Mutations in a minibinder against HypC

The target was HypC from Planctomycetota, a small protein involved in hydrogenase maturation.

Target sequence: MCLGVPGQVVEWLDRDPVFGRASIEFEGVRRVCHMACVPHAEVGEYVVVHAGIAISLIDSAEAQRLLDELRTLGLDDELPSTGDENRLDTASGELSP

Starting binder, 63 residues: SSEKEELEEELEFIEKMMEELKEIYEEIKKSGDEESRKIAERIAELIEIFYERYRRIKKILDQ

A model of the two together, with the target as the first chain:
């Protein structure tokens, strides 16, 4: 089982220590992810995301290694896709309308 | 009524978050190494925080 998918922090939406959310980019696709496990992450840094939750910070070399591993194993479909868009609607962790 | 609806949505979100965090916790504990243990401890802390928030909201809604 893959622990998570690497992505890059693009923009913080809410820096609340518990309910914080940020836009994370996965190979050109952006999704809002929950950041409570990595409250000190900065824009430009990389995180491992599982089920919409960023669980750890990783450096760019580790992120690239994980991406290469996913591609080698044919698990690219674990990356967020355009058919699974949450940015216009309730994302995991967003208190909606 | 709008405030009540917002609280109900927060409860649902917290339930989903706790479910996902518990699943991640169980997977990470299988590793047993030090880095995994640190992540698991952080996740356990978050579950506690979410659960406390859940209880408080539930109390408000059940009044």
């Amino acid at each position: 089982m893959c622990l998570g998918v690497p992505g890059q922090v693009v923009e913080w939406l809410d820096r609340d220590p518990v309910f914080g959310r940020a836009s994370i980019e996965f190979e050109g696709v952006r999704r809002v992810c929950h950041m409570a496990c990595v409250p000190h992450a900065e824009v430009g840094e990389y995180v491992v995301v599982h089920a919409g939750i960023a669980i750890s910070l990783i450096d760019s070399a580790e992120a690239q290694r994980l991406l290469d591993e996913l591609r080698t194993l044919g698990l690219d479909d674990e990356l967020p896709s355009t058919g699974d868009e949450n940015r216009l609607d309730t994302a995991s962790g967003e208190l909606s309308p | 009524s709008s405030e009540k609806e917002e609280l109900e949505e927060e409860l649902e979100f917290i339930e989903k978050m706790m479910e996902e965090l518990k699943e991640i916790y169980e997977e990470i504990k299988k590793s047993g190494d030090e880095e995994s243990r640190k992540i698991a401890e952080r996740i356990a802390e978050l579950i506690e925080i979410f659960y406390e928030r859940y209880r408080r909201i539930k109390k408000i809604l059940d009044q």

The site on the target combined loop residues, including Val18, Phe19, Ala36 and Cys37, with strand residues such as His34, His50, Ile53 and Ile55. The binder laid two helices across it. Every structure and binding outcome here came from prediction, and none from measurement.

For the binder in complex with the target, L46V was predicted to enhance affinity. Leu46, on the binder's second helix, had rested against target Ala36 and Cys37, and valine kept both contacts, while binder Ile49 lost its contact with target Val18. The shorter side chain may have fitted this loop more comfortably, though the contacts alone did not explain the gain. This variant became the parent.

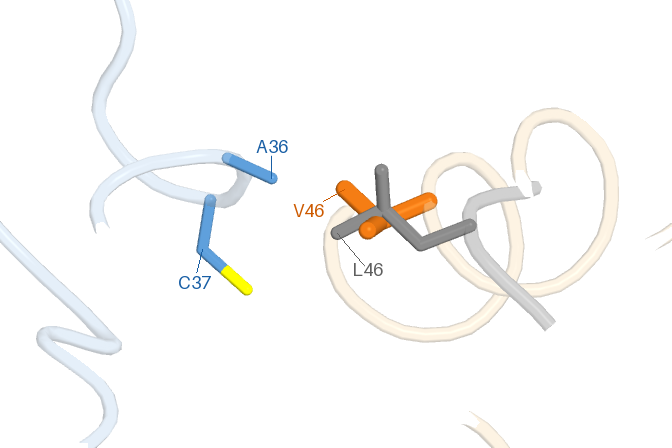
L46V beside target Ala36 and Cys37, with the old side chain gray, the new one orange and target residues blue. The close-ups each come from a single predicted structure, whose polar contacts are dashed; the discussion ignores those that don't recur across predictions.

The F13G/E35Y variant lost predicted affinity. On the first helix, Phe13 had packed against target Phe19 and His34, and glycine held neither. On the second, Tyr35 removed a like-charge pairing with target Glu62 but only grazed target Leu3. Binder Glu27 gained a hydrogen bond to target His50. Losing the ring and putting flexible glycine in a helix was a plausible cause, although the mutations were not separated. The parent stayed.

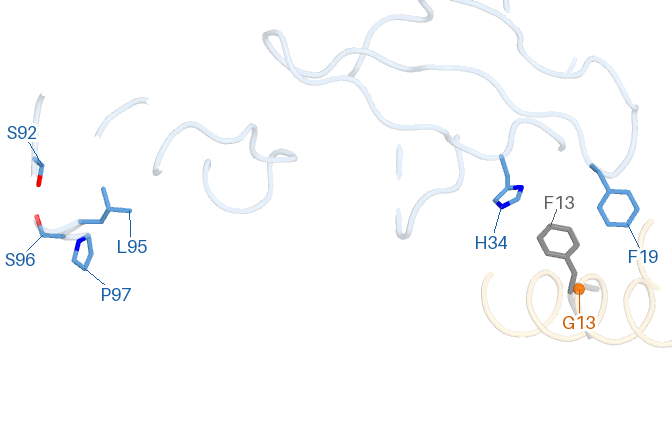
F13G with target Phe19, His34 and Leu95.

All told, F13H/I24L was predicted to bind far more weakly, and it was dropped. In the parent, Phe13 met target Phe19 and His34, and Ile24 met target His50 and Ile55. The variant could not be placed reliably on the target, so its contacts were unknown. Histidine's polarity, leucine's different branching or both may have disturbed the packing of the first helix.

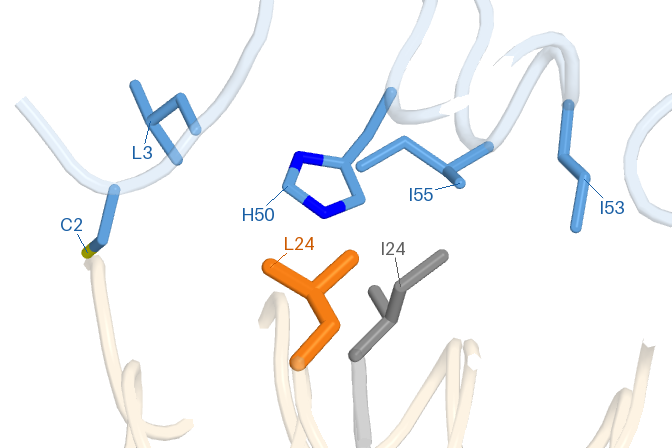
I24L with target His50, Ile53 and Ile55.

Taken as a pair, R53K/R56E appeared to favor modelled binding greatly. On the second helix, Arg53 had only brushed target Phe19, whereas Lys53 packed against target Val18, probably through its flexible hydrocarbon stem. Binder position 56 had no lasting target contact either way, but its charge reversal could have altered the helix's electrostatics. Neither mutation could be credited alone, and both entered the parent.

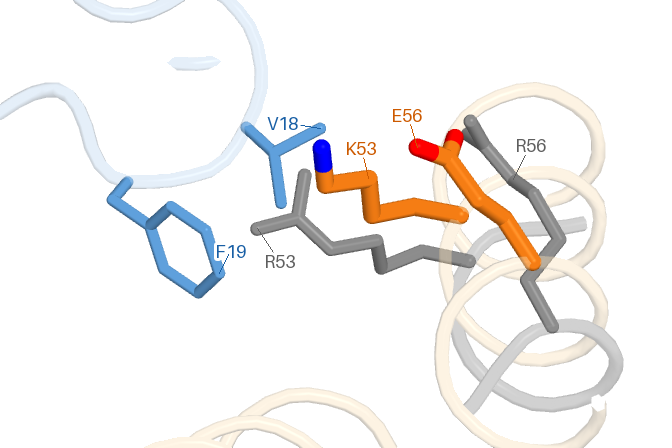
R53K/R56E with target Val18 and Phe19.

In the modelled complex, E10K/E20T was an affinity-enhancing change. Both first-helix positions kept their partners, 10 against target Phe19 and 20 against target Ile53, so no new contact accounted for the gain. Removing carboxylates from beside these nonpolar residues may have helped. Both mutations were carried forward.

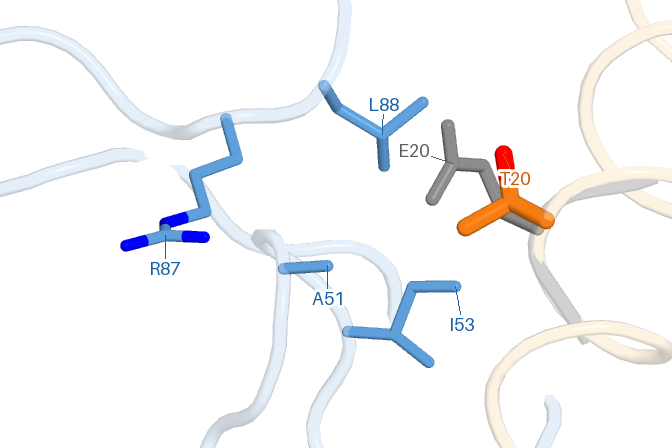
E20T with target Ala51, Ile53, Arg87 and Leu88.

The I14H/S36Y variant lost a great deal of predicted affinity. Binder His14 still touched target Phe19, as isoleucine had, but binder Lys10 no longer did. On the second helix, Tyr36 reached target Leu3 where serine had made no steady contact, and Arg42 gained packing against target Cys37. A polar ring beside Phe19 or extra bulk at binder position 36 may have outweighed these additions. The parent was retained.

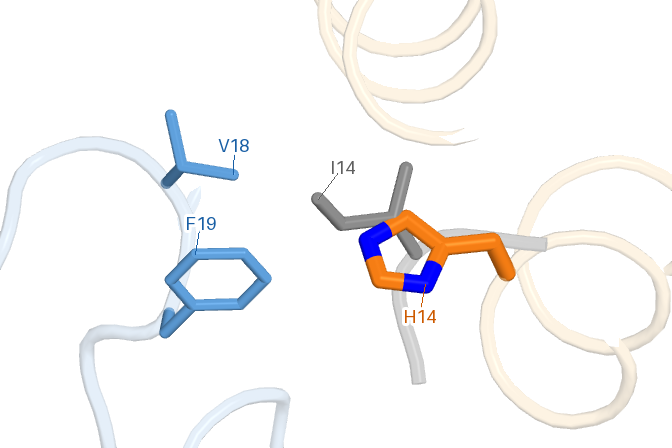
I14H with target Val18 and Phe19.

Overall, I28M/D62N was predicted to bind much like the parent and was not kept. Methionine, late in the first helix, lay against target Leu3 just as isoleucine had, and binder position 62 stayed clear of the target. The hydrogen bond from binder Glu27 to target His50 appeared again, without evident benefit.

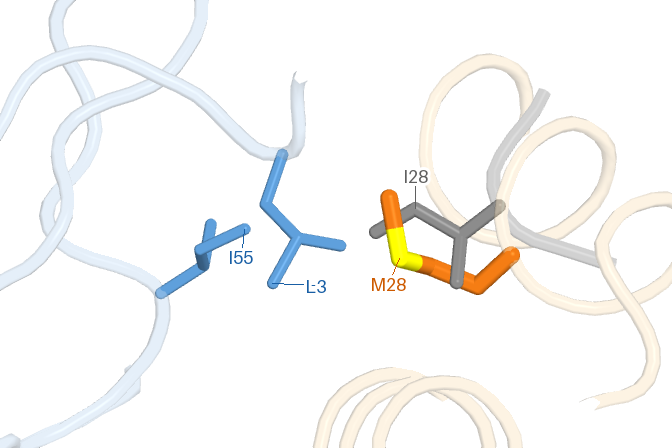
I28M with target Leu3 and Ile55.

Taken together, S31E/E34P appeared binding-neutral in the prediction. Both positions lay near the turn between the binder's helices. Glu31 made a glancing contact with target Leu3 that serine had lacked, and position 34 engaged nothing on the target before or after. The parent stood.

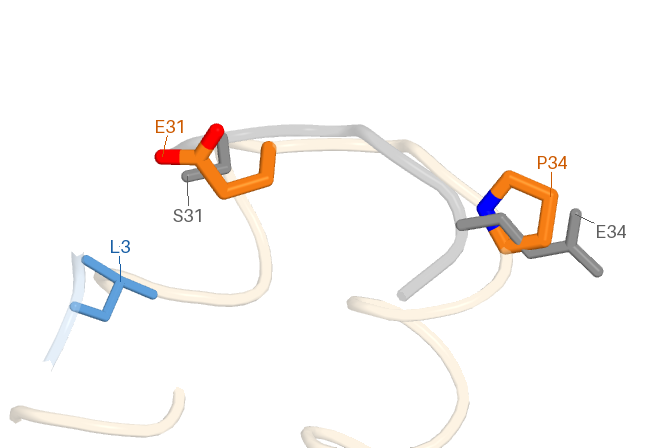
S31E/E34P with target Leu3.

For the bound complex, E35R was computed to be affinity-neutral. Binder Glu35 had sat near the like charge of target Glu62, and arginine packed against that residue and formed a salt bridge. The contacts did not explain why this brought no gain, though exposed salt bridges often barely repay the cost of shedding water. The mutation was left out.

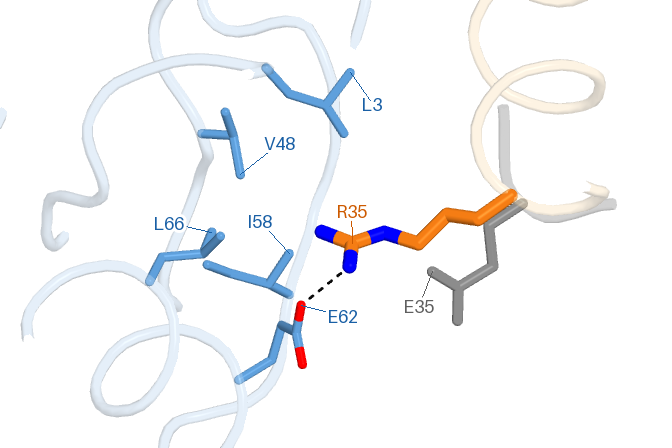
E35R with target Glu62, Leu3, Val48, Ile58 and Leu66.

The I43S variant lost predicted affinity sharply and was discarded. Ile43, in the second helix, had only skimmed target Cys37, and serine made no stable contact. So small a contact hardly explained the loss. More likely, isoleucine supported the packing between the binder's helices in a way that a small polar residue could not.

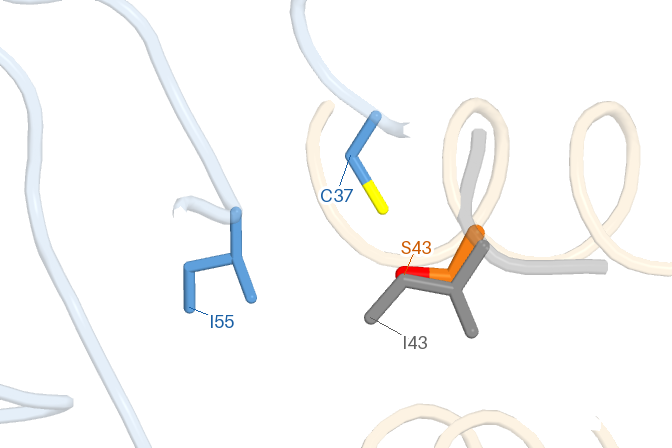
I43S with target Cys37 and Ile55.

On balance, I28M alone was expected to bind the target no differently. One hydrophobic side chain replaced another against target Leu3, and binder Glu27 again bonded to target His50. The position seemed to accept either shape, and the parent kept isoleucine.

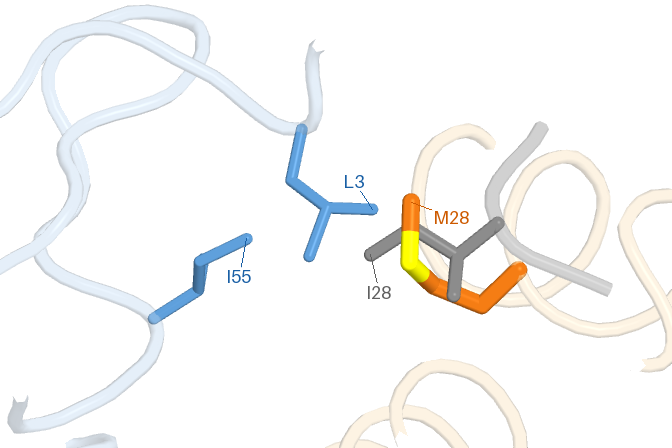
I28M beside target Leu3 and Ile55.

As a pair, E6M/E35R appeared neutral for predicted binding and was not adopted. Binder position 6, early in the first helix, stayed off the target. Arg35 again removed the like-charge pairing with target Glu62, but this time only grazed target Leu3, Val48, Ile58 and Leu66, suggesting that its earlier salt bridge was not a firm feature.

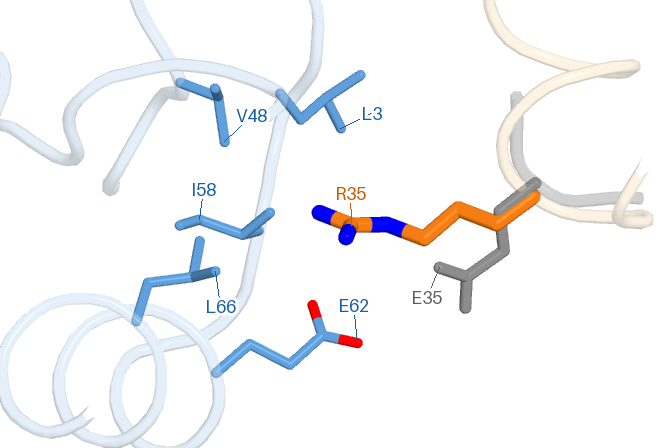
E35R with target Leu3, Val48, Ile58, Glu62 and Leu66.

In the computed complex, E34P alone was an affinity-neutral change. Neither glutamate nor proline held a target contact. Proline was probably tolerated because it sat at the start of the second helix, where its ring disrupts little backbone hydrogen bonding. The parent was unchanged.

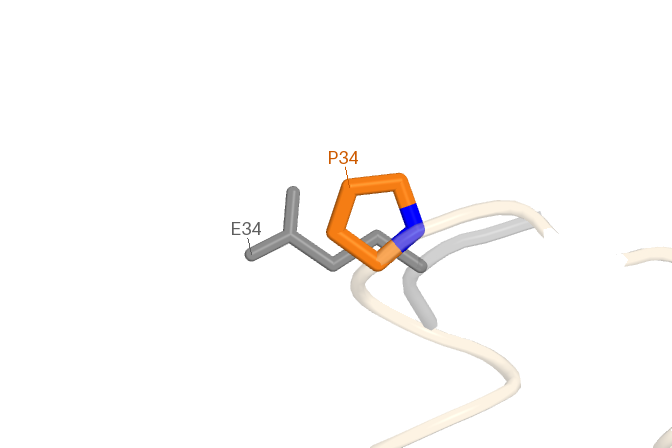
E34P, with no target residue near enough to draw.

The E6M/I60E variant kept about the same predicted affinity. These positions lay toward opposite ends of the binder chain and had no persistent target contact in either form, which probably explained the indifference. Neither mutation was retained.

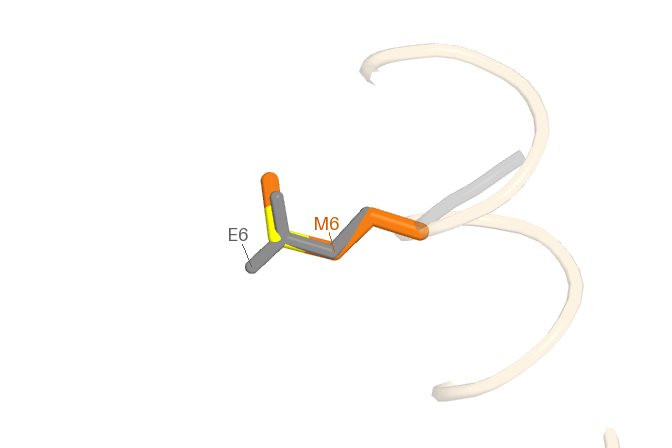
E6M, with no target residue within drawing range.

All told, E12R/F13Y was predicted to bind about as strongly as the parent, which stayed in place. Binder position 12 remained out of contact. Tyr13 preserved packing against target Phe19 and His34 and added a hydrogen bond to His34, but lost phenylalanine's contact with target Leu95. The bond from binder Glu27 to target His50 also returned. The shared six-membered ring seemed to matter more than the added hydroxyl.

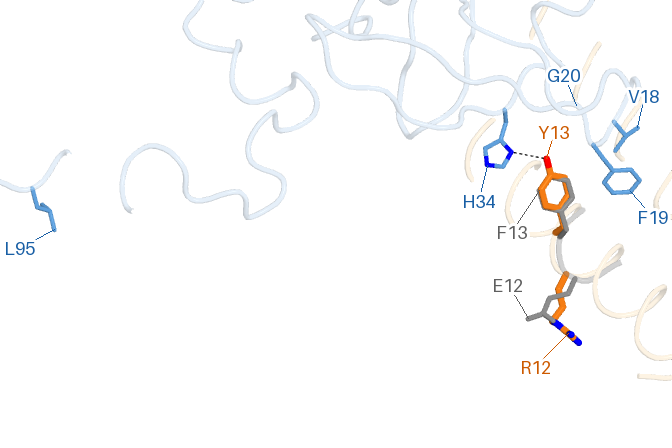
E12R/F13Y with target Phe19, His34 and Leu95.

Taken jointly, K4R/I28M appeared binding-neutral in the model and was set aside. Binder position 4 did not engage the target with either side chain, and Met28 kept the contact with target Leu3. Binder Ile14 gained packing against target Val18 and binder Glu27 bonded to target His50, to no apparent effect.

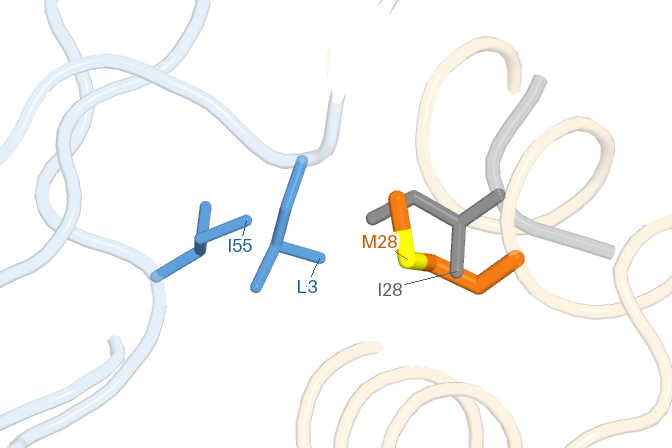
I28M near target Leu3 and Ile55.

The best design was E10K/E20T/L46V/R53K/R56E. It was predicted to bind far better than the starting binder, and its interface was modelled with confidence.

Final sequence: SSEKEELEEKLEFIEKMMETLKEIYEEIKKSGDEESRKIAERIAEVIEIFYEKYREIKKILDQ

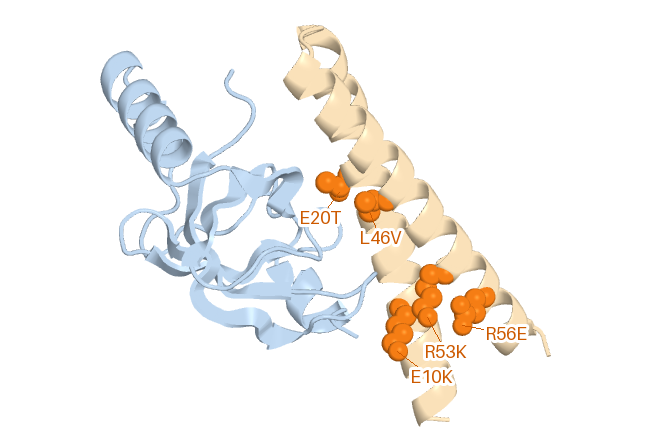
The final complex, with the target pale blue, the binder pale orange and side chains that differ from the start as orange spheres.

The predictions favored a binder that covered the nonpolar patches of HypC with well-fitted side chains. On the first helix, that meant phenylalanine or tyrosine at 13 against target Phe19 and His34, with Ile14 alongside, Met17 and Leu21 on target Ile53, Ile24 on target His50, and isoleucine or methionine at 28 on target Leu3. Binder Lys10 and Thr20 were jointly preferred to glutamates. On the second helix, the predictions favored compact Val46 against target Ala36 and Cys37, hydrophobic Ile43, and Lys53, introduced together with Glu56, against target Val18 and Phe19. Binder Ile39 and Phe50 supplied further packing and Arg42 bonded to the backbone of target Cys37, though these three, like Met17 and Leu21, were never varied.

The predictions disfavored serine at binder position 43, as well as each pair of mutations that put glycine or histidine into the hydrophobic patch at 13 and 14. They gave no clear reward for extra hydrogen bonds, a salt bridge to target Glu62, or changes near the binder's chain ends.